# A nanobody against odorant binding protein 3

The starting design was a 112-residue nanobody, modelled with its CDR loops and part of its framework against odorant binding protein 3 from Obtectomera. Every structure here was computed, and every effect on binding was predicted by evaluating those modelled interfaces, not measured. Numbering runs sequentially along each chain, without an antibody scheme.

Target: MLALKCMLDQASKANSLDEKNMIRDKFESVGEECIDKHPLSDEDIAALENKMPPPGRVGACFVACVMKNVGVMDDAGMLQKETALELAREAFDDEEELESIAEFLHECSSINSVAVSDGEEGCDRAILALKCMNEHESKFGLDF

Starting design: EVQLVESGGGLVQAGGSLRLSCVASGINISNHAMAWYRQPPGNERDWVATIIGDVTMYADSVKGRFTVSRDNAKNTLYLQMNSLEPEDTATYYCWDRYNEIWGQGTLVTVSS

A model of the two together, with the target as the first chain:
């Protein structure tokens, strides 16, 4: 959620109004659907806002839901860098931002090899993705 | 019966070390997302560390001083706490996020 909100904010700064409206509408629709399926507690929201892993499965699975519906994660719960790069090219015109996103996706794709117990749900892998995003925040100038 | 039982808490002087254990029974915690939380006296429960698979993550306040690990053969989660500070005084809880089960907690008191 936090990383997706930051991508929306960057798109607002970099892209035309028409592109910004399309990207914003997509993220708002995904967010509404995922909140309906995974109603976040106040504790989950606070954890995500403070760049901490949500304590419950609901918070982790909400992140996975958003990542899957945007296309960053596939139905098997794996990070999909080619699809995520395609989306980023539609949302961002700035070559520096696109290069940072590509480096993030490349460096973070190793999470696909980590053993997790929730299989295709991808909830734990979504938390690994958030960890990787937070660790690269200052390096790439992104606020996840 | 499914239980998480913490141990290893106690009184320690600042700068000291403790190792906490969380033994699981009735469930297998291998590859579960497991975590340590702590509750300082009179305060809310704070996240300390999480382990998923072999990947670890830490709260900024403990990074570099604490290490979370597990021994799948013993079905046990550990927290190695080094360079302890009075601010680390809390009851420490083991958490299995997959099953959503808390342990009973173990008290750590760090004296100055």
């Amino acid at each position: 959620m936090l990383a997706l909100k930051c991508m929306l904010d960057q798109a607002s700064k970099a892209n035309s109004l028409d592109e910004k409206n399309m990207i914003r509408d997509k993220f708002e629709s995904v967010g509404e659907e995922c909140i309906d399926k995974h109603p976040l507690s106040d504790e989950d929201i606070a954890a995500l806002e403070n760049k901490m892993p949500p304590p419950g499965r609901v918070g982790a699975c909400f992140v996975a839901c958003v990542m899957k519906n945007v296309g960053v994660m596939d139905d098997a719960g794996m990070l999909q860098k080619e699809t995520a790069l395609e989306l980023a090219r539609e949302a961002f015109d700035d070559e520096e931002e696109l290069e940072s996103i590509a480096e993030f996706l490349h460096e973070c794709s190793s999470i696909n090899s980590v053993a997790v117990s929730d299989g295709e749900e991808g909830c734990d892998r979504a938390i690994l993705a958030l960890k990787c995003m937070n660790e690269h925040e200052s390096k790439f100038g992104l606020d996840f | 019966e499914v239980q998480l039982v913490e141990s290893g808490g106690g009184l320690v002087q600042a700068g000291g070390s403790l190792r906490l254990s969380c033994v699981a029974s009735g469930i297998n915690i291998s590859n579960h997302a497991m975590a340590w939380y702590r509750q300082p006296p009179g305060n809310e429960r704070d996240w300390v560390a999480t382990i998923i698979g072999d990947v670890t993550m830490y709260a900024d306040s403990v990074k570099g001083r604490f290490t979370v690990s597990r021994d799948n053969a013993k079905n046990t989660l550990y927290l190695q706490m080094n360079s302890l500070e009075p601010e680390d005084t809390a009851t420490y809880y083991c958490w299995d996020r997959y099953n959503e089960i808390w342990g009973q907690g173990t008290l750590v008191t760090v004296s100055s």

In CDR2, Ile52, Val55 and Met57 rested on a target helix bearing Asp124, Ile127, Leu128 and Lys131. Framework Trp47 and CDR3's Trp95 and Arg97 lay along the target loop from Met52 to Gly56, and Arg97 formed a salt bridge with target Asp124. CDR1's Asn31 and CDR3's Tyr98 met target Ser117, while CDR3's Glu100 hydrogen-bonded to the backbone of target Arg57. This design served as our first lead.

## p.Gly53Asp and p.Tyr98Phe

In the model, p.Gly53Asp with p.Tyr98Phe rendered the binder far less sticky toward the target. Binder Gly53, in CDR2, had grazed target Val114 and Ala115, and Tyr98 had leaned on target Ser117. No reliable pose emerged, so we could not tell whether the added charge or the missing hydroxyl mattered.

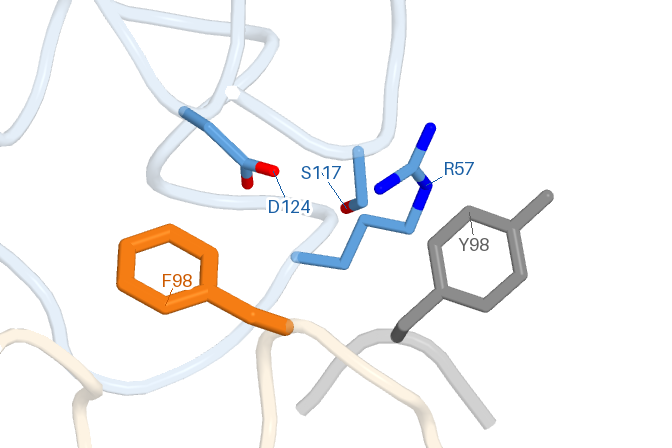
p.Tyr98Phe near target Arg57, Ser117 and Asp124, with the old side chain gray, the new one orange and target residues blue. In every panel, a dashed line is a polar contact in that particular model; the text counts only contacts that most of the models share.

## p.Ile52Tyr, p.Tyr98Gln and p.Glu100Gln

With p.Ile52Tyr, p.Tyr98Gln and p.Glu100Gln included, the binder was predicted to fall far short of the current lead. Binder Ile52 had nestled against target Asp124, Ile127 and Leu128, where a large ring might not fit. But the CDR3 partners of target Ser117 and Arg57 also changed, and the placement became uncertain.

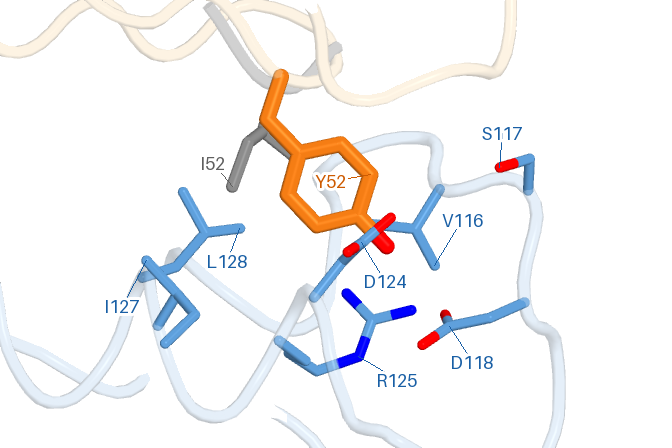
p.Ile52Tyr overlaid on the earlier pose, near target Asp124, Ile127 and Leu128.

## p.Gly53Leu and p.Glu100Ile

Given p.Gly53Leu and p.Glu100Ile, the model expected greatly diminished binding. It settled on no dependable pose. Leucine added bulk near target Val114, and isoleucine's side chain could not hydrogen-bond to the backbone of target Arg57. Either could have hurt.

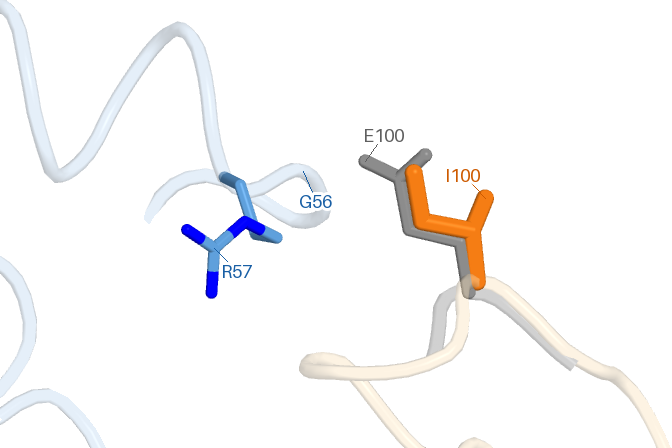
p.Glu100Ile overlaid on the earlier pose, near target Gly56 and Arg57.

## p.His32Thr, p.Thr56Glu and p.Glu100Asp

Together, p.His32Thr, p.Thr56Glu and p.Glu100Asp made the modelled binder much less sticky. Binder positions 32 (CDR1) and 56 (CDR2) still only brushed target Ser117 and Lys131. Asp100 kept the charge but held no steady contact, perhaps being too short. Binder Trp95 lost its hydrogen bond to the backbone of target Pro55. New packing, of Trp95 on target Gly56 and Tyr98 on target Arg57 and Asp118, apparently did not compensate.

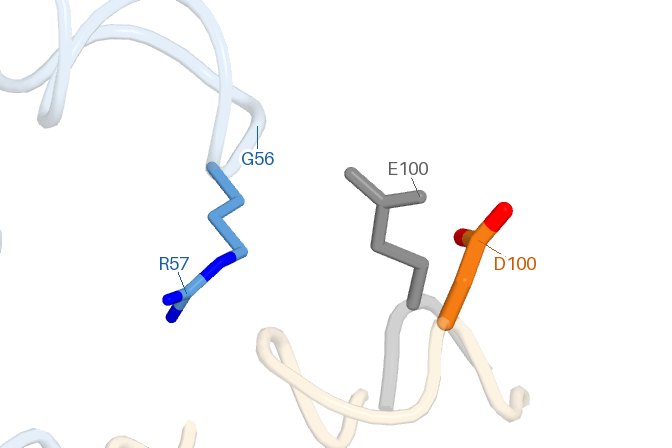
p.Glu100Asp beside target Gly56 and Arg57.

## p.His32Ser, p.Met57Glu and p.Tyr98Asn

As long as it carried p.His32Ser, p.Met57Glu and p.Tyr98Asn, the binder was predicted to outbind the current lead. Where tyrosine had simply rested on target Ser117, the smaller Asn98 hydrogen-bonded to Ser117 and Asp124, plausibly suiting this polar patch. Binder Glu57 gave up target Ile127 but stayed against positively charged Lys131, and Ser32 remained peripheral.

Binder Arg97 gained a hydrogen bond to the backbone of target Pro54 and packing on target Arg57, although Glu100 lost its backbone hydrogen bond. No change could be credited alone, and all three went forward in the new lead.

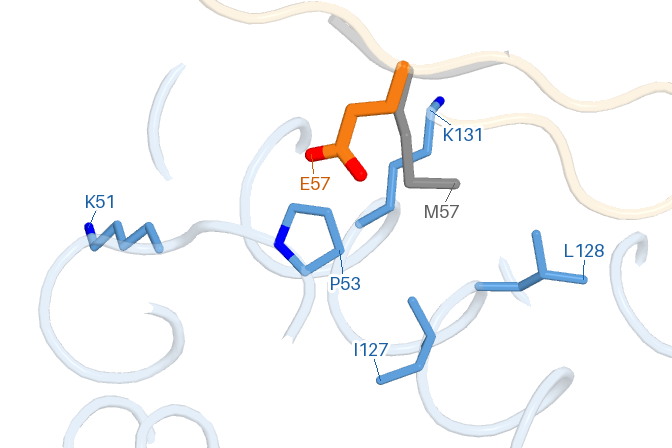
p.Met57Glu near target Ile127, Leu128 and Lys131.

## p.Arg97Ser and p.Glu100Arg

For p.Arg97Ser with p.Glu100Arg, the model expected far weaker binding. Binder Arg97 had linked the target's proline-rich loop to Asp124, a span serine could not cover. Arg100 also put a positive charge where glutamate had lain against target Arg57. With no trustworthy pose, both explanations remained inferences.

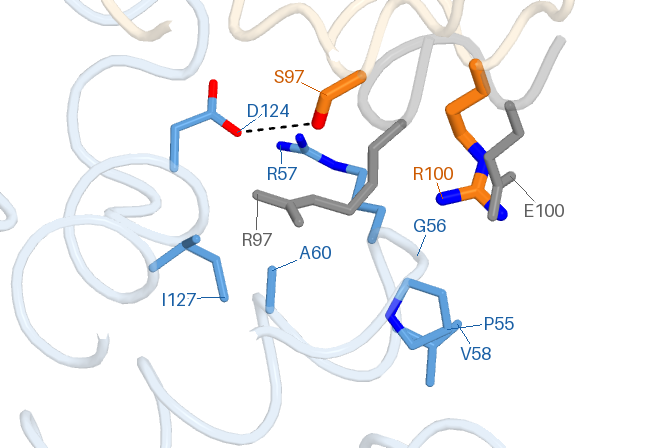
p.Arg97Ser and p.Glu100Arg near target Pro55, Arg57 and Asp124.

## p.Thr56Asp and p.Arg97Asn

In the prediction, p.Thr56Asp and p.Arg97Asn left the binder far less sticky. Binder Thr56 had only skimmed target Lys131, so suspicion fell on Asn97, which lacked the length and charge for the salt bridge to target Asp124. The model could not place this variant with confidence.

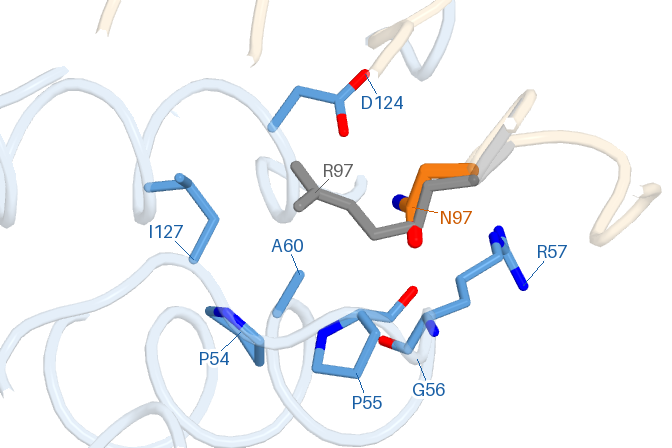
p.Arg97Asn overlaid on the earlier pose, near target Pro54, Pro55 and Asp124.

## p.Asp54Glu, p.Thr56Ile and p.Asn98Tyr

With p.Asp54Glu, p.Thr56Ile and p.Asn98Tyr present, the binder was expected to trail the current lead by a wide margin. The CDR2 changes affected glancing contacts with target Val114 and Lys131, and the third removed the asparagine bonded to target Ser117 and Asp124. The starting design had accommodated Tyr98, so that reversion did not readily explain why no clear pose appeared.

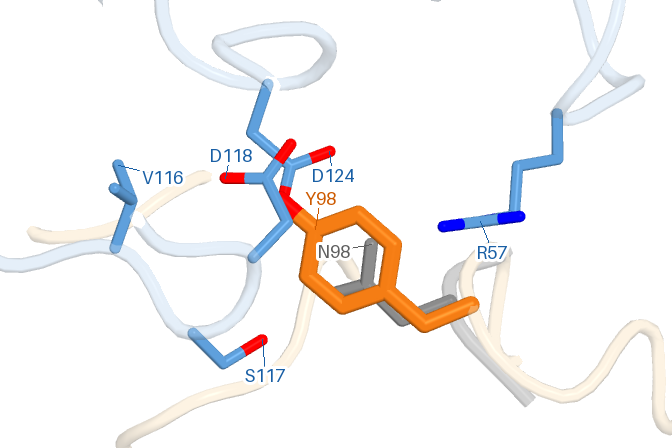
p.Asn98Tyr overlaid on the earlier pose, near target Arg57, Ser117 and Asp124.

## p.Thr50Ser and p.Asn98Asp

Given p.Thr50Ser and p.Asn98Asp, the model expected improved binding. Binder position 50, in CDR2, only grazed target Pro53 before and after. Asp98 kept the hydrogen bond to target Ser117 and added a salt bridge with target Arg57. However, it traded the hydrogen bond to target Asp124 for a close approach of like charges, and binder Ile52 slipped off Asp124.

The salt bridge probably outweighed those costs, perhaps helped by neighbouring binder Arg97 offsetting the negative charge, though neither change was tested alone. This variant became the current lead.

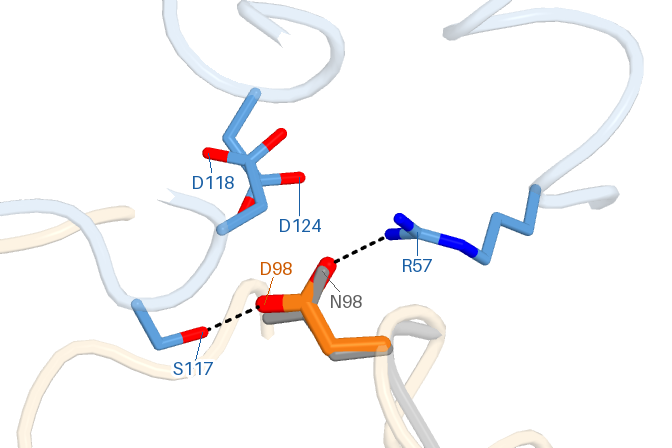
p.Asn98Asp among target Arg57, Ser117, Asp118 and Asp124.

## p.Ser50Thr, p.Ile52Leu and p.Arg97Phe

Combining p.Ser50Thr, p.Ile52Leu and p.Arg97Phe sharply reduced the binder's predicted stickiness. Threonine had been accommodated earlier, but leucine reshaped the side chain facing target Ile127 and Leu128. Phenylalanine could offer neither arginine's hydrogen bond to target Pro54 nor its salt bridge to Asp124. No convincing pose remained.

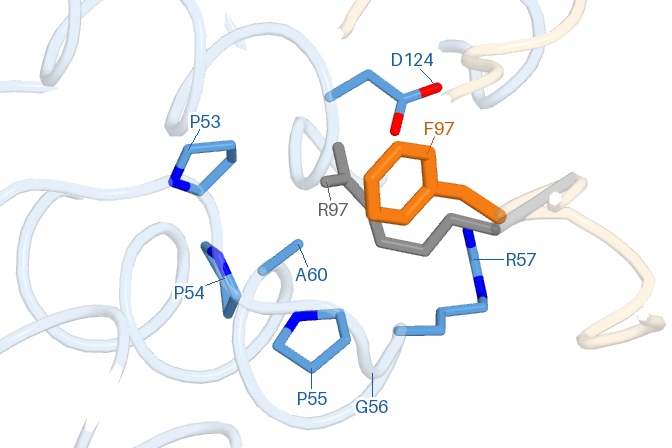
p.Arg97Phe overlaid on the earlier pose, near target Pro54, Pro55 and Asp124.

## p.Ser30Arg, p.Asp54Asn and p.Val55Ile

Carrying p.Ser30Arg, p.Asp54Asn and p.Val55Ile, the binder was predicted to track the current lead closely. Binder Arg30 (CDR1) and Asn54 stayed at the fringe, by target Ser117 and Val114. Ile55 covered target Val114, Leu128 and Lys131 as valine had, suggesting room for either branched hydrophobic residue. Binder Ile52 regained target Asp124, while Asn31 lost its backbone hydrogen bond with target Ser117. We kept the current lead.

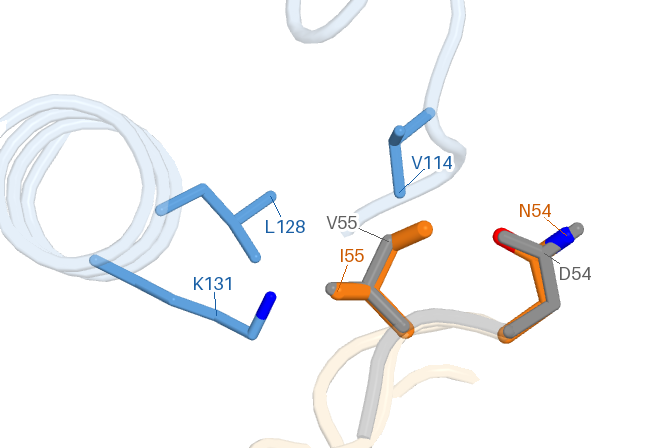
p.Val55Ile and p.Asp54Asn near target Val114, Leu128 and Lys131.

## p.Ala33Gly and p.Gly53Ser

With p.Ala33Gly and p.Gly53Ser, the model expected binding to drop steeply. Binder Ala33, in CDR1, had scarcely reached target Asp124, and Gly53 had only brushed target Val114 and Ala115. Those contacts did not explain the lack of a reliable pose. Glycine permits unusual backbone angles, so adding one and removing another may have altered the loops.

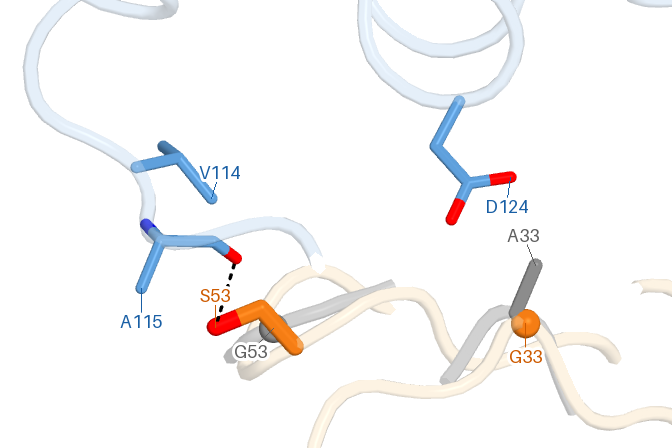
p.Gly53Ser and p.Ala33Gly near target Val114, Ala115 and Asp124.

## p.Ile52Leu and p.Arg97Lys

In the model, p.Ile52Leu and p.Arg97Lys rendered the binder far less sticky. Lysine kept the charge but lacked arginine's flat guanidinium group, which may have been needed to reach target Pro54 and Asp124 together. Leucine's different branching against target Ile127 and Leu128 could also have contributed. The pose was left unresolved.

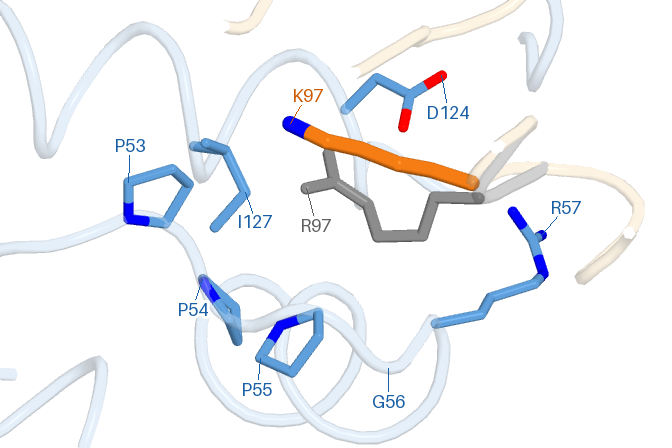
p.Arg97Lys overlaid on the earlier pose, near target Pro54, Pro55 and Asp124.

## p.Ser30Tyr, p.Ser50Gln and p.Glu100Tyr

Once p.Ser30Tyr, p.Ser50Gln and p.Glu100Tyr were included, the binder was predicted to underperform the current lead severely. Larger residues replaced the serines bordering target Ser117 and Pro53, and a negative charge disappeared from beside target Arg57. Crowding or lost attraction was plausible, but no firm pose was available to distinguish them.

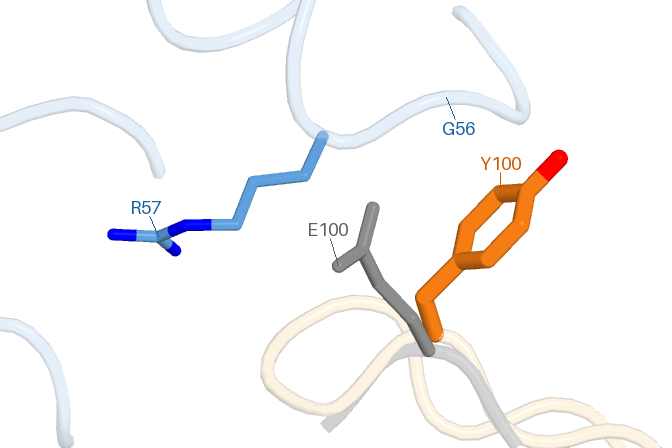
p.Glu100Tyr overlaid on the earlier pose, near target Gly56 and Arg57.

## p.Gly53Asp, p.Val55Pro and p.Thr56Ser

Given p.Gly53Asp, p.Val55Pro and p.Thr56Ser, the model expected much poorer binding. All three lay in CDR2, where Val55 had fitted against target Val114, Leu128 and Lys131. Introducing a rigid proline while removing a flexible glycine may have distorted that loop, and the variant had no secure placement.

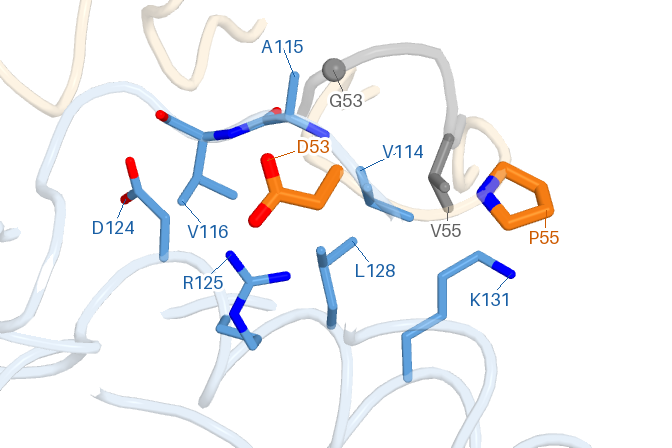
p.Val55Pro and p.Gly53Asp overlaid on the earlier pose, near target Val114, Leu128 and Lys131.

## p.Ala33Arg and p.Gly53Tyr

The pair p.Ala33Arg and p.Gly53Tyr made the modelled binder far less sticky. Arginine might in principle have paired with target Asp124, but no credible pose emerged. Both changes put large side chains where tiny residues had bordered target Asp124, Val114 and Ala115, possibly exceeding the available space.

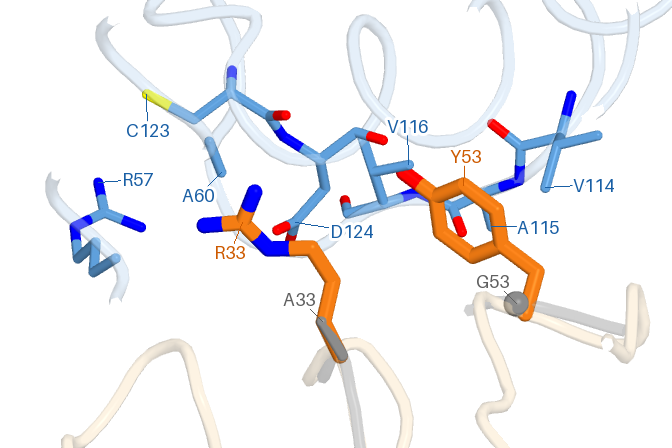
p.Gly53Tyr and p.Ala33Arg overlaid on the earlier pose, near target Val114, Ala115 and Asp124.

## p.Ile52Tyr and p.Glu57Thr

With p.Ile52Tyr and p.Glu57Thr in place, the binder was expected to lag far behind the current lead. It adopted a different pose. Binder position 52 left target Ile127 and Leu128 for target Met52, Pro53 and Asn134, while position 57 left target Lys131 for Ala46 and Asn50. These new contacts apparently could not replace the original fit on the helix.

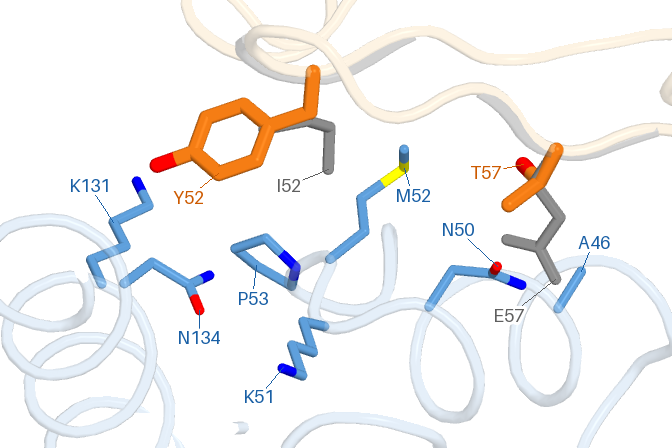
p.Ile52Tyr and p.Glu57Thr, with the old binder overlaid on the new pose, near target Ala46, Asn50, Met52, Pro53 and Asn134.

## p.Ser50His, p.Asp98Arg and p.Glu100Val

Given p.Ser50His, p.Asp98Arg and p.Glu100Val, the model expected greatly diminished binding. Both acidic residues facing target Arg57 were gone, and binder Arg98 could have repelled it where aspartate had formed a salt bridge. Histidine also added bulk near target Pro53. No dependable pose was found to confirm either idea.

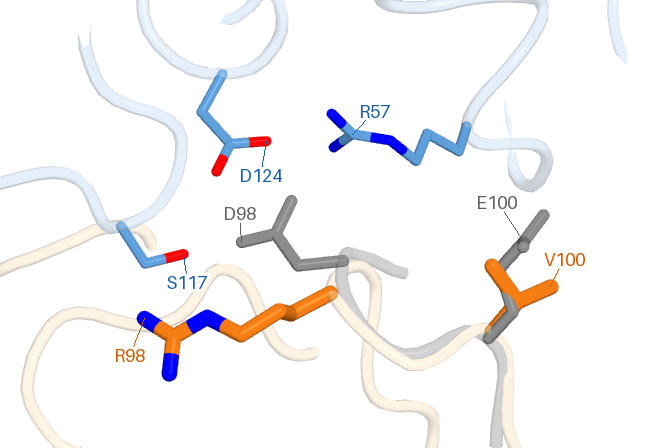
p.Asp98Arg and p.Glu100Val overlaid on the earlier pose, near target Arg57, Ser117 and Asp124.

## What this target wants from a binder

The best design carried p.His32Ser, p.Thr50Ser, p.Met57Glu and p.Tyr98Asp. It was predicted to bind far better than the starting design, with a confidently modelled interface.

Final design: EVQLVESGGGLVQAGGSLRLSCVASGINISNSAMAWYRQPPGNERDWVASIIGDVTEYADSVKGRFTVSRDNAKNTLYLQMNSLEPEDTATYYCWDRDNEIWGQGTLVTVSS

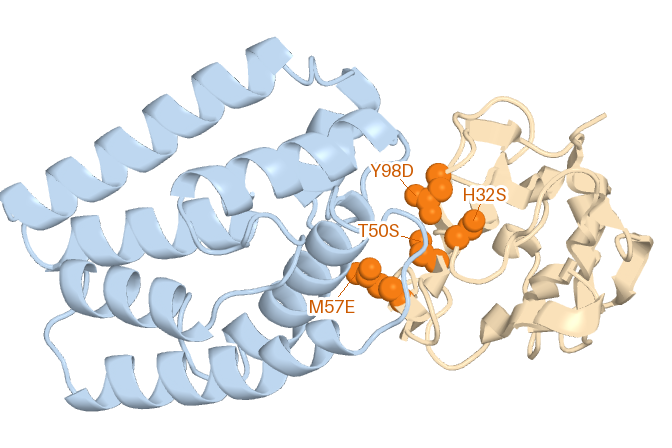
The final complex, with the target pale blue, the binder pale orange and side chains that differ from the start as orange spheres.

The predictions favored a charged CDR3: Arg97 reaching from the target's proline-rich loop to Asp124, a short acidic Asp98 engaging target Arg57 and Ser117, and Glu100 alongside that arginine. Aromatic binder residues Tyr37, Trp47 and Trp95 covered target Met52, Pro53 and Pro55, while binder Asn31 paired with the backbone of target Ser117. On the helix, the favored arrangement put binder Ile52 against target Ile127 and Leu128, valine or isoleucine at binder position 55, and binder Glu57 against target Lys131.

Every variant that replaced binder Ala33, Ile52, Gly53, Arg97 or Glu100 fared far worse, although those changes never came alone. The predictions therefore favored keeping those residues, and avoiding bulk at binder positions 33, 50 and 53, proline at 55, and positive charge facing target Arg57.